# Designing a minibinder for a zinc-ribbon domain-containing protein

The target is a zinc-ribbon domain-containing protein from Coriobacteriia.

Target sequence: MRPDIDQPTTFLWSASITVARQGHPSPVPMQAIHPYCGDRKVLKGYNDLRTTHPEIAREWNKERNGDLKPTDVIANSNKRVWWKCKEGHEWSGLIANRARRGKADPGCPYCSGRKVLAGFNDLATTHPGIAAMWHPRMNKRLNPTGVQAVSRKPAWWRGECGRVYQMAVRDRVRAKPGYCPYCSGRKRPERPIRLD

Starting binder sequence: SEEDREELIELLEDLIEALEDLDEEATEEAIRRLTEFFSERGETFSINLVPVEGEGSPFPLAESPDQLSKEQKAELYIEAAWNYVDSLR

Folding the sequences together gives this model.
Amino acid sequence: MRPDIDQPTTFLWSASITVARQGHPSPVPMQAIHPYCGDRKVLKGYNDLRTTHPEIAREWNKERNGDLKPTDVIANSNKRVWWKCKEGHEWSGLIANRARRGKADPGCPYCSGRKVLAGFNDLATTHPGIAAMWHPRMNKRLNPTGVQAVSRKPAWWRGECGRVYQMAVRDRVRAKPGYCPYCSGRKRPERPIRLD
Amino acid sequence: SEEDREELIELLEDLIEALEDLDEEATEEAIRRLTEFFSERGETFSINLVPVEGEGSPFPLAESPDQLSKEQKAELYIEAAWNYVDSLR
Repeated sequence: MRPDIDQPTTFLWSASITVARQGHPSPVPMQAIHPYCGDRKVLKGYNDLRTTHPEIAREWNKERNGDLKPTDVIANSNKRVWWKCKEGHEWSGLIANRARRGKADPGCPYCSGRKVLAGFNDLATTHPGIAAMWHPRMNKRLNPTGVQAVSRKPAWWRGECGRVYQMAVRDRVRAKPGYCPYCSGRKRPERPIRLD
Repeated sequence: SEEDREELIELLEDLIEALEDLDEEATEEAIRRLTEFFSERGETFSINLVPVEGEGSPFPLAESPDQLSKEQKAELYIEAAWNYVDSLR
């Protein structure tokens, strides 16, 4: 019996960006997972992540990483692990992405604003007065709990004047509460914008 | 150049936004712009899903990228784009 024929092979998937010069037969081939380049033997107390990068190791998610400990890995490891920041936010990411030589640690994606977390950094939480102007039916899947105040996404608003207009979230946040593009004369409707 | 770097970061951020929206047309346009940016400078650009070591991983495995949801694929592409932005800074 040949088990490798009878059992499909499964993989963890990642994304890779490749930039190469035109006209060359191959791009830079080396990736950190090569046995001699990226998978060096862990010497606990010397090159392990807790020893070399203690601030990053403090964000190790003990509950979600099982038996794997920060003393079992080196900083340039390609292993994906769970992290937990001081605010209690949890995310996954490659160890090497947090420990690049000469680069700042990107850290928690919610604290940094790279990802929205409803109840923390979303518009409804940070700017409830602006979120109250959100049109209840014209935004479809987009919700004030799913965007941040700095978002360039266009959204439909209902102003105090009763008019309905489309405006980027960050522009609505920057504008005065009473601003409306039709009341200001910036836009002239050919027909009235649909009201509720 | 510094101007090129700032332009590249903006193009990558546009890609990230398109992926967050799961907007396939915007994503294709963002990739086209990135491809053009690098082509004008004598380089090629690609972004692909690749298999990686999954031994002992707490994360779900798949036989092929087609078994991943659109949301899962977008999240991986977004991570790669942010890692590239970080390498430029």

Every structure and binding outcome described here is a computational prediction rather than a measurement.

## Trial 1: I47E

Problem: Ile47 lies in the binder's strand. What happens if it becomes glutamate?

Solution: I47E is predicted to impair binding severely. Ile47 rests against the target's Ile17, whereas the variant cannot be placed reliably on the target at all. The likely cause is the cost of pulling a charged group out of water to face a hydrocarbon side chain. The starting sequence remains the working design.

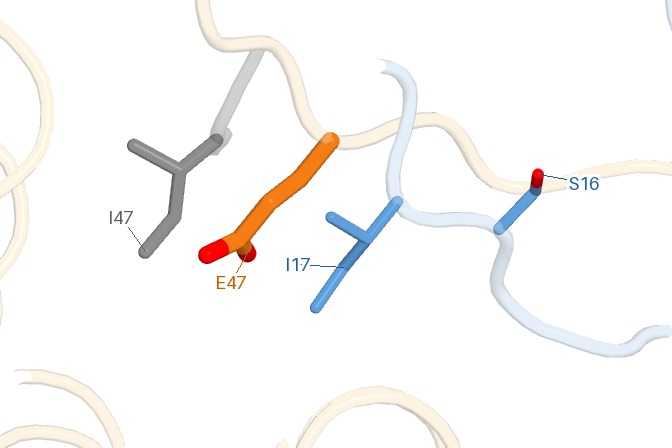
I47E beside target Ser16 and Ile17, with the old side chain in gray, the new one in orange and target residues in blue. Dashes in these pictures mark polar contacts in a single prediction; the text counts only contacts that most of the models share.

## Trial 2: L61E

Problem: How does glutamate fare in place of Leu61, in a binder loop?

Solution: L61E is predicted to boost binding greatly. Like leucine, glutamate lies against target Thr10, Phe11 and Leu12, and it adds a hydrogen bond to Thr10. Nearby contacts shift too: binder Val52 reaches target Leu94, binder Glu53 pairs its backbone with target Arg80, and binder Phe59 leaves target Arg80, Val81 and Trp82.

A loop may let the charge stay hydrated, though the gain could come from the rearrangement as much as from the new bond. L61E enters the working design.

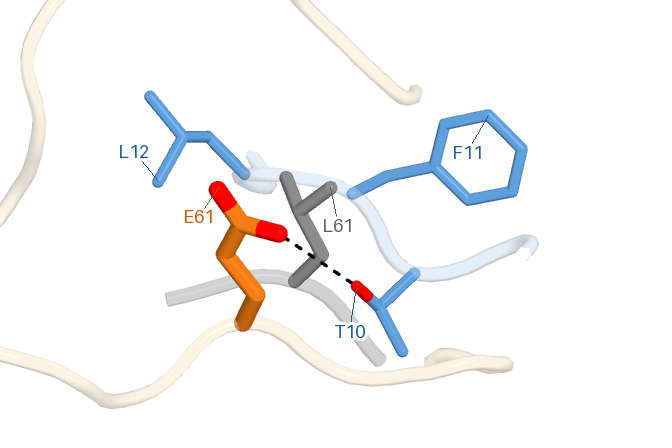
L61E with target Thr10, Phe11 and Leu12.

## Trial 3: P60L

Problem: Next door in the binder loop is Pro60. What does leucine do here?

Solution: The variant is expected to be a much weaker binder. Pro60 has no lasting contact with the target. Leu60 gains a backbone hydrogen bond to target Trp13, but binder Glu55 loses target Asn65 and binder Glu61 loses target Phe11. Proline restricts the backbone, so it may serve to shape the loop. The working design keeps it.

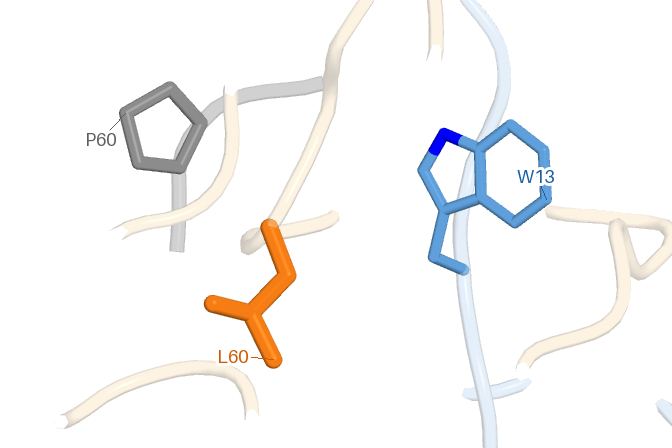
P60L near target Trp13, with the old binder overlaid on the new pose.

## Trial 4: Y84I

Problem: Suppose Tyr84, in the binder's third helix, becomes isoleucine. What follows?

Solution: Y84I is computed to be unfavorable. Tyrosine spans target Ile17 and Val19, while isoleucine keeps Ile17 and trades Val19 for Met30. The broad ring probably covers this hydrophobic patch better than a short, branched side chain, although some loop contacts are lost as well. Tyr84 stays.

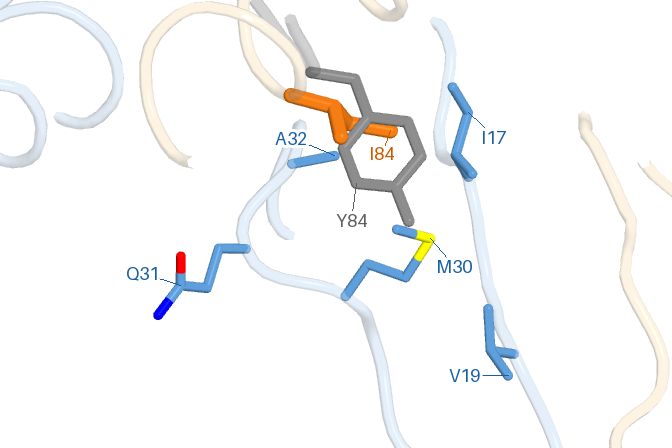
Y84I among target Ile17, Val19, Met30, Gln31 and Ala32.

## Trial 5: P65N

Problem: What comes of replacing the binder's loop residue Pro65 with asparagine?

Solution: Predicted binding is about the same. Proline touches target Trp13, and asparagine touches target Phe11 instead. Binder Leu49 picks up Trp13, and new backbone hydrogen bonds form with target Arg80 and Trp82, perhaps in compensation. Binder Glu61 loses its hydrogen bond to target Thr10, which suggests that this bond alone does not explain the effect of L61E. The swap is not kept.

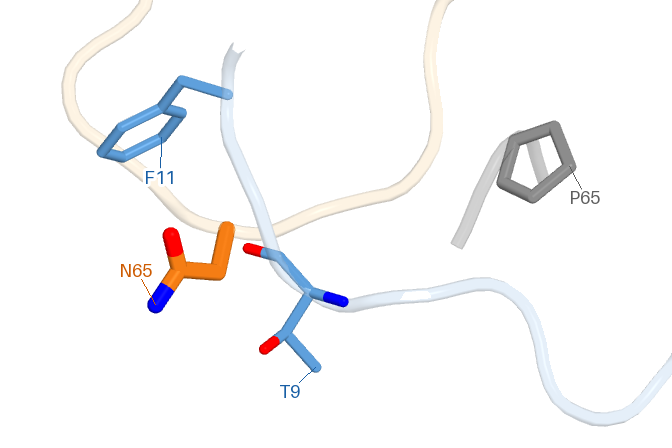
P65N near target Thr9 and Phe11, with the old binder superimposed on the new pose.

## Trial 6: S39I

Problem: Ser39 sits in the binder's second helix. How does the larger, nonpolar isoleucine compare?

Solution: S39I is computed to be roughly neutral. In this comparison, either side chain only grazes target Gln22, so isoleucine seems to find little hydrophobic surface to bury. Contacts come and go elsewhere with no clear net effect, and the working design retains serine.

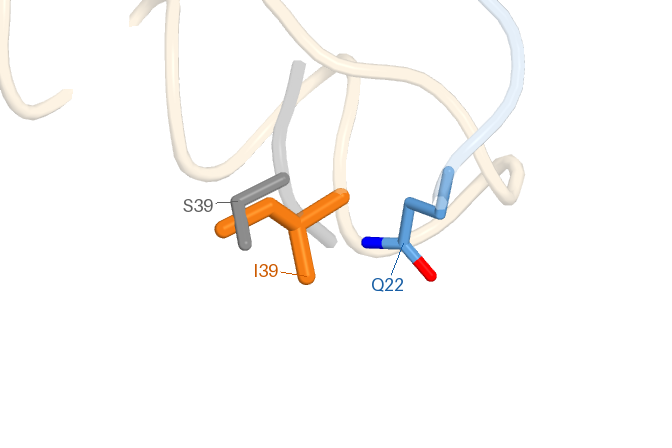
S39I next to target Gln22.

## Trial 7: L49R

Problem: Back on the binder's strand, what if Leu49 becomes arginine?

Solution: This swap is predicted to diminish binding. Leucine sits against target Ala15, while arginine only brushes target Trp13, Ser14 and Ala15. Binder Glu61 also loses its hydrogen bond to target Thr10 and its contacts with target Phe11 and Leu12. A long, charged side chain probably settles poorly on this largely nonpolar patch. The swap is dropped.

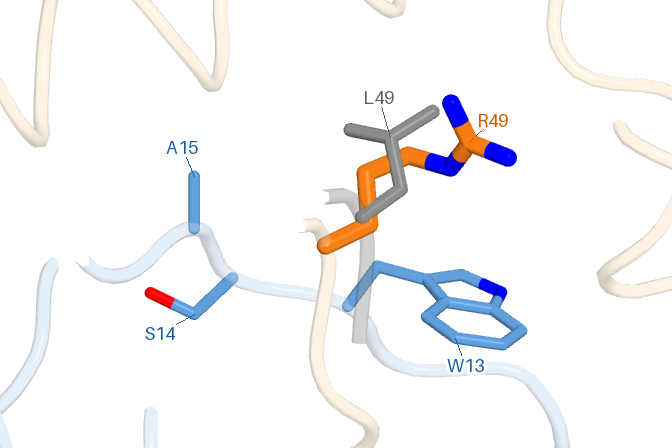
L49R alongside target Trp13, Ser14 and Ala15.

## Trial 8: E53G

Problem: Glycine in place of Glu53 removes a side chain from the binder loop. What is the effect?

Solution: The variant is expected to bind about as well as the working design. Glu53 forms a salt bridge with target Lys79 and a backbone hydrogen bond with target Arg80, and glycine holds neither. Surface salt bridges often contribute little because water competes for both charges. New contacts from binder Gln67 to target Thr9 and Trp13 may also offset the loss. Glu53 remains.

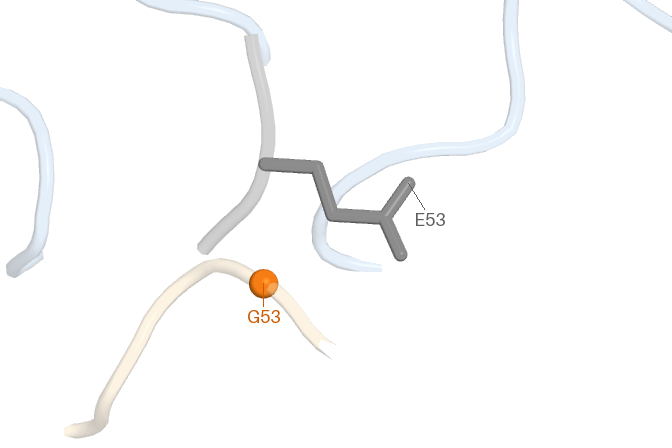
E53G with the old binder overlaid on the new pose and no target residue near enough to draw.

## Trial 9: S57E

Problem: What does a negative charge do at the binder's loop position Ser57?

Solution: S57E leaves predicted binding essentially unchanged. Serine and glutamate both merely skim target Leu12, Arg80, Trp82 and Ser92. Although that arginine is close, no salt bridge appears: opposite charges can be neighbors without pairing. The working design is unaltered.

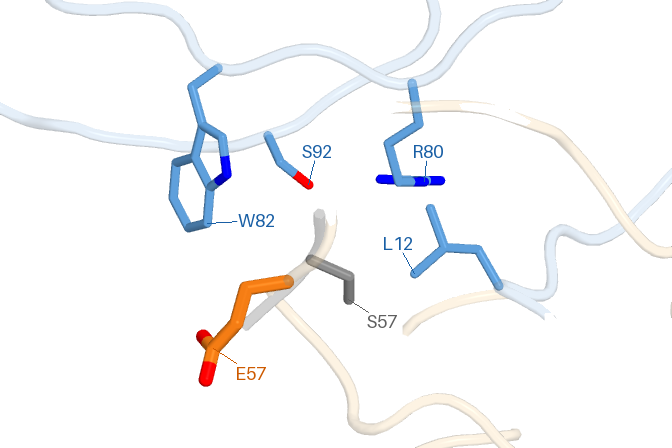
S57E with target Leu12, Arg80, Trp82 and Ser92.

## Trial 10: S64W

Problem: Farther along the binder loop, Ser64 becomes tryptophan. How does the design respond?

Solution: It is expected to be a weaker binder. Serine hardly reaches target Trp13, and tryptophan does settle against it. However, binder Leu49 loses target Ala15, and binder Glu61 loses its hydrogen bond to target Thr10 and its contact with target Phe11. Making room for the ring may cost more than the new contact returns. Ser64 is retained.

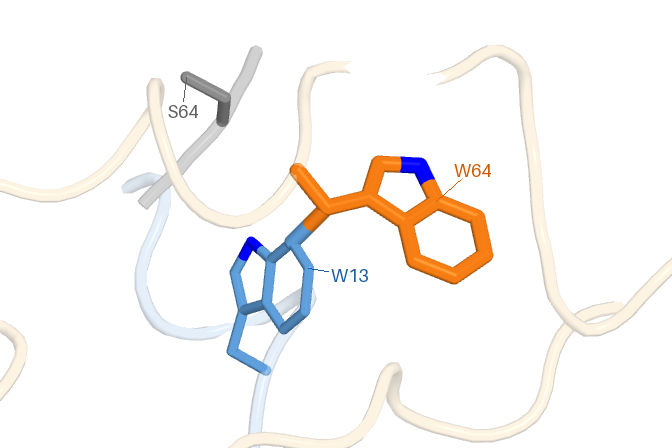
S64W beside target Trp13.

## Trial 11: E55A

Problem: What happens when Glu55, in the binder loop, is shortened to alanine?

Solution: E55A is predicted to improve binding. Alanine keeps glutamate's contact with target Asn65 and its backbone hydrogen bond with target Arg80, while giving up target Leu68. Elsewhere, binder Asn83 gains a backbone hydrogen bond to target Arg101.

The contacts do not settle the cause. Glutamate makes no salt bridge here, so alanine may do similar work without the cost of confining a flexible, charged side chain. E55A joins L61E in the working design.

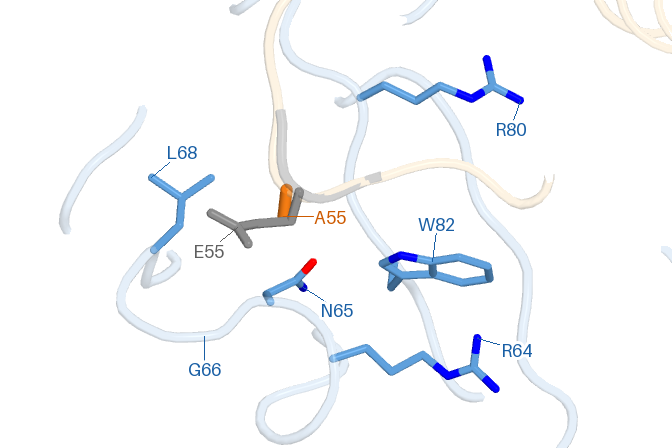
E55A among target Arg64, Asn65, Gly66, Leu68, Arg80 and Trp82.

## Trial 12: L49F

Problem: How does phenylalanine compare with Leu49 on the binder's strand?

Solution: L49F is computed to make little difference. The ring preserves leucine's contact with target Ala15 and adds target Trp13, which binder Val52 in turn loses. Together with L49R, this suggests that the position favors a nonpolar side chain but gains nothing from extra bulk. Leucine stays.

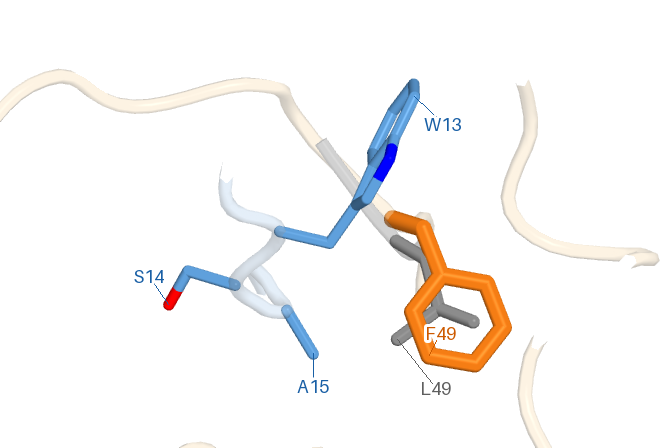
L49F alongside target Trp13, Ser14 and Ala15.

## Trial 13: E79Y

Problem: In the binder's third helix, Glu79 becomes tyrosine. What should we expect?

Solution: The swap is predicted to diminish binding sharply. Glu79 forms a salt bridge with target Arg80, and with tyrosine no dependable bound arrangement emerges. The charge pair may anchor the helix, or the ring may be too bulky for the site; this trial cannot separate the two. The working design keeps glutamate.

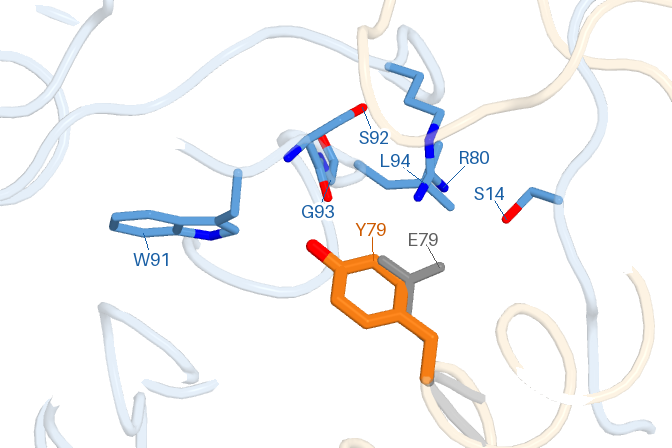
E79Y overlaid on the earlier design's pose, near target Ser14, Arg80, Trp91, Ser92, Gly93 and Leu94.

## Trial 14: G56P

Problem: What follows if proline replaces Gly56 in the binder loop?

Solution: G56P is computed to be highly unfavorable. Gly56 makes a backbone hydrogen bond to target Ser92, whereas the variant's position on the target is uncertain. Proline lacks a backbone NH and cannot adopt many of glycine's conformations, so it plausibly disrupts the loop's path. Gly56 is kept.

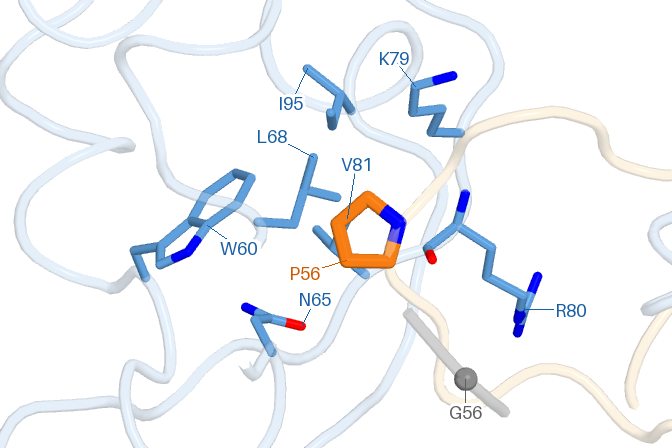
G56P superimposed on the earlier design's pose, with target residues including Asn65, Leu68, Lys79 and Arg80.

## Trial 15: F59E

Problem: How does the design fare with glutamate replacing Phe59 in the binder loop?

Solution: F59E is predicted to impair binding. Neither residue touches the target consistently, so the effect appears indirect. Binder Gly56 loses its hydrogen bond to target Ser92, and binder Pro58 and Pro51 lose target Trp82 and Phe11, respectively. Phenylalanine may support the loop shape that presents these residues. The swap is set aside.

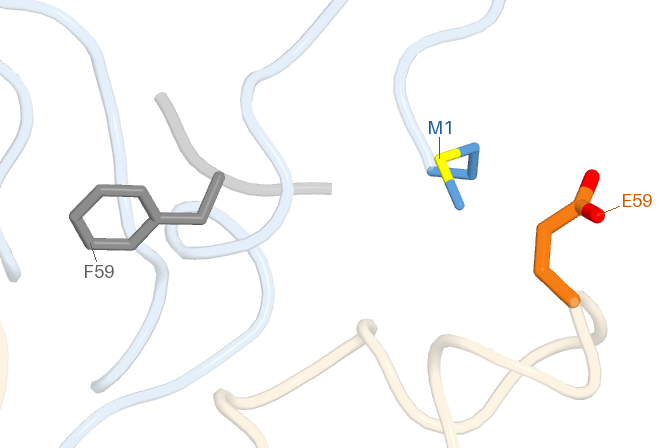
F59E near target Met1, with the old binder overlaid on the new pose.

## The final design: E55A and L61E

The best design overall carries E55A and L61E. It is expected to be a much stronger binder than the starting design, and its interface is predicted with confidence.

Final binder sequence: SEEDREELIELLEDLIEALEDLDEEATEEAIRRLTEFFSERGETFSINLVPVEGAGSPFPEAESPDQLSKEQKAELYIEAAWNYVDSLR

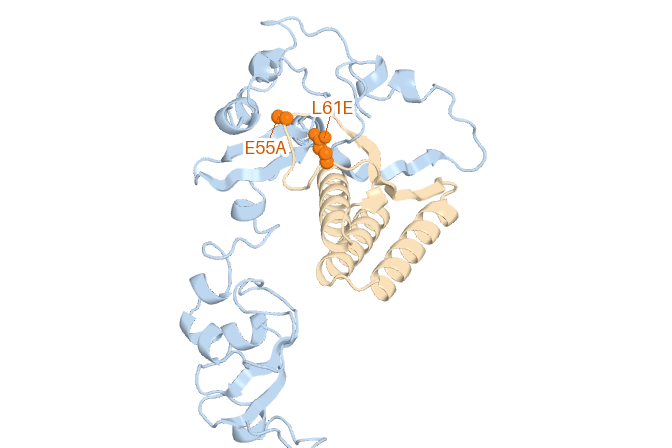
The final complex, with the target in pale blue, the binder in pale orange and the E55A and L61E side chains as orange spheres.

## What this target wants from a binder

The predictions favor a binder strand whose backbone pairs with the target from Leu12 to Gln22. Nonpolar side chains accompany this pairing: binder Phe45, Ile47, Leu49, Ala80 and Tyr84 cover target Ala15, Ile17 and Val19. Leucine and phenylalanine serve about equally at binder position 49, and tyrosine is preferred to isoleucine at 84. On the third helix, binder Glu79 is favored opposite target Arg80.

In the binder loop, the predictions favor glutamate at 61, beside target Thr10, and alanine at 55, beside target Asn65. They also favor keeping binder Gly56, Phe59 and Pro60, probably for the shape they give the loop. Binder positions 39, 53, 57 and 65 tolerate the swaps tried without clear benefit.

The changes to avoid in the binder, by these predictions, are charged side chains at 47, 49 or 59, large rings at 64 or 79, and adding proline at 56 or removing it at 60.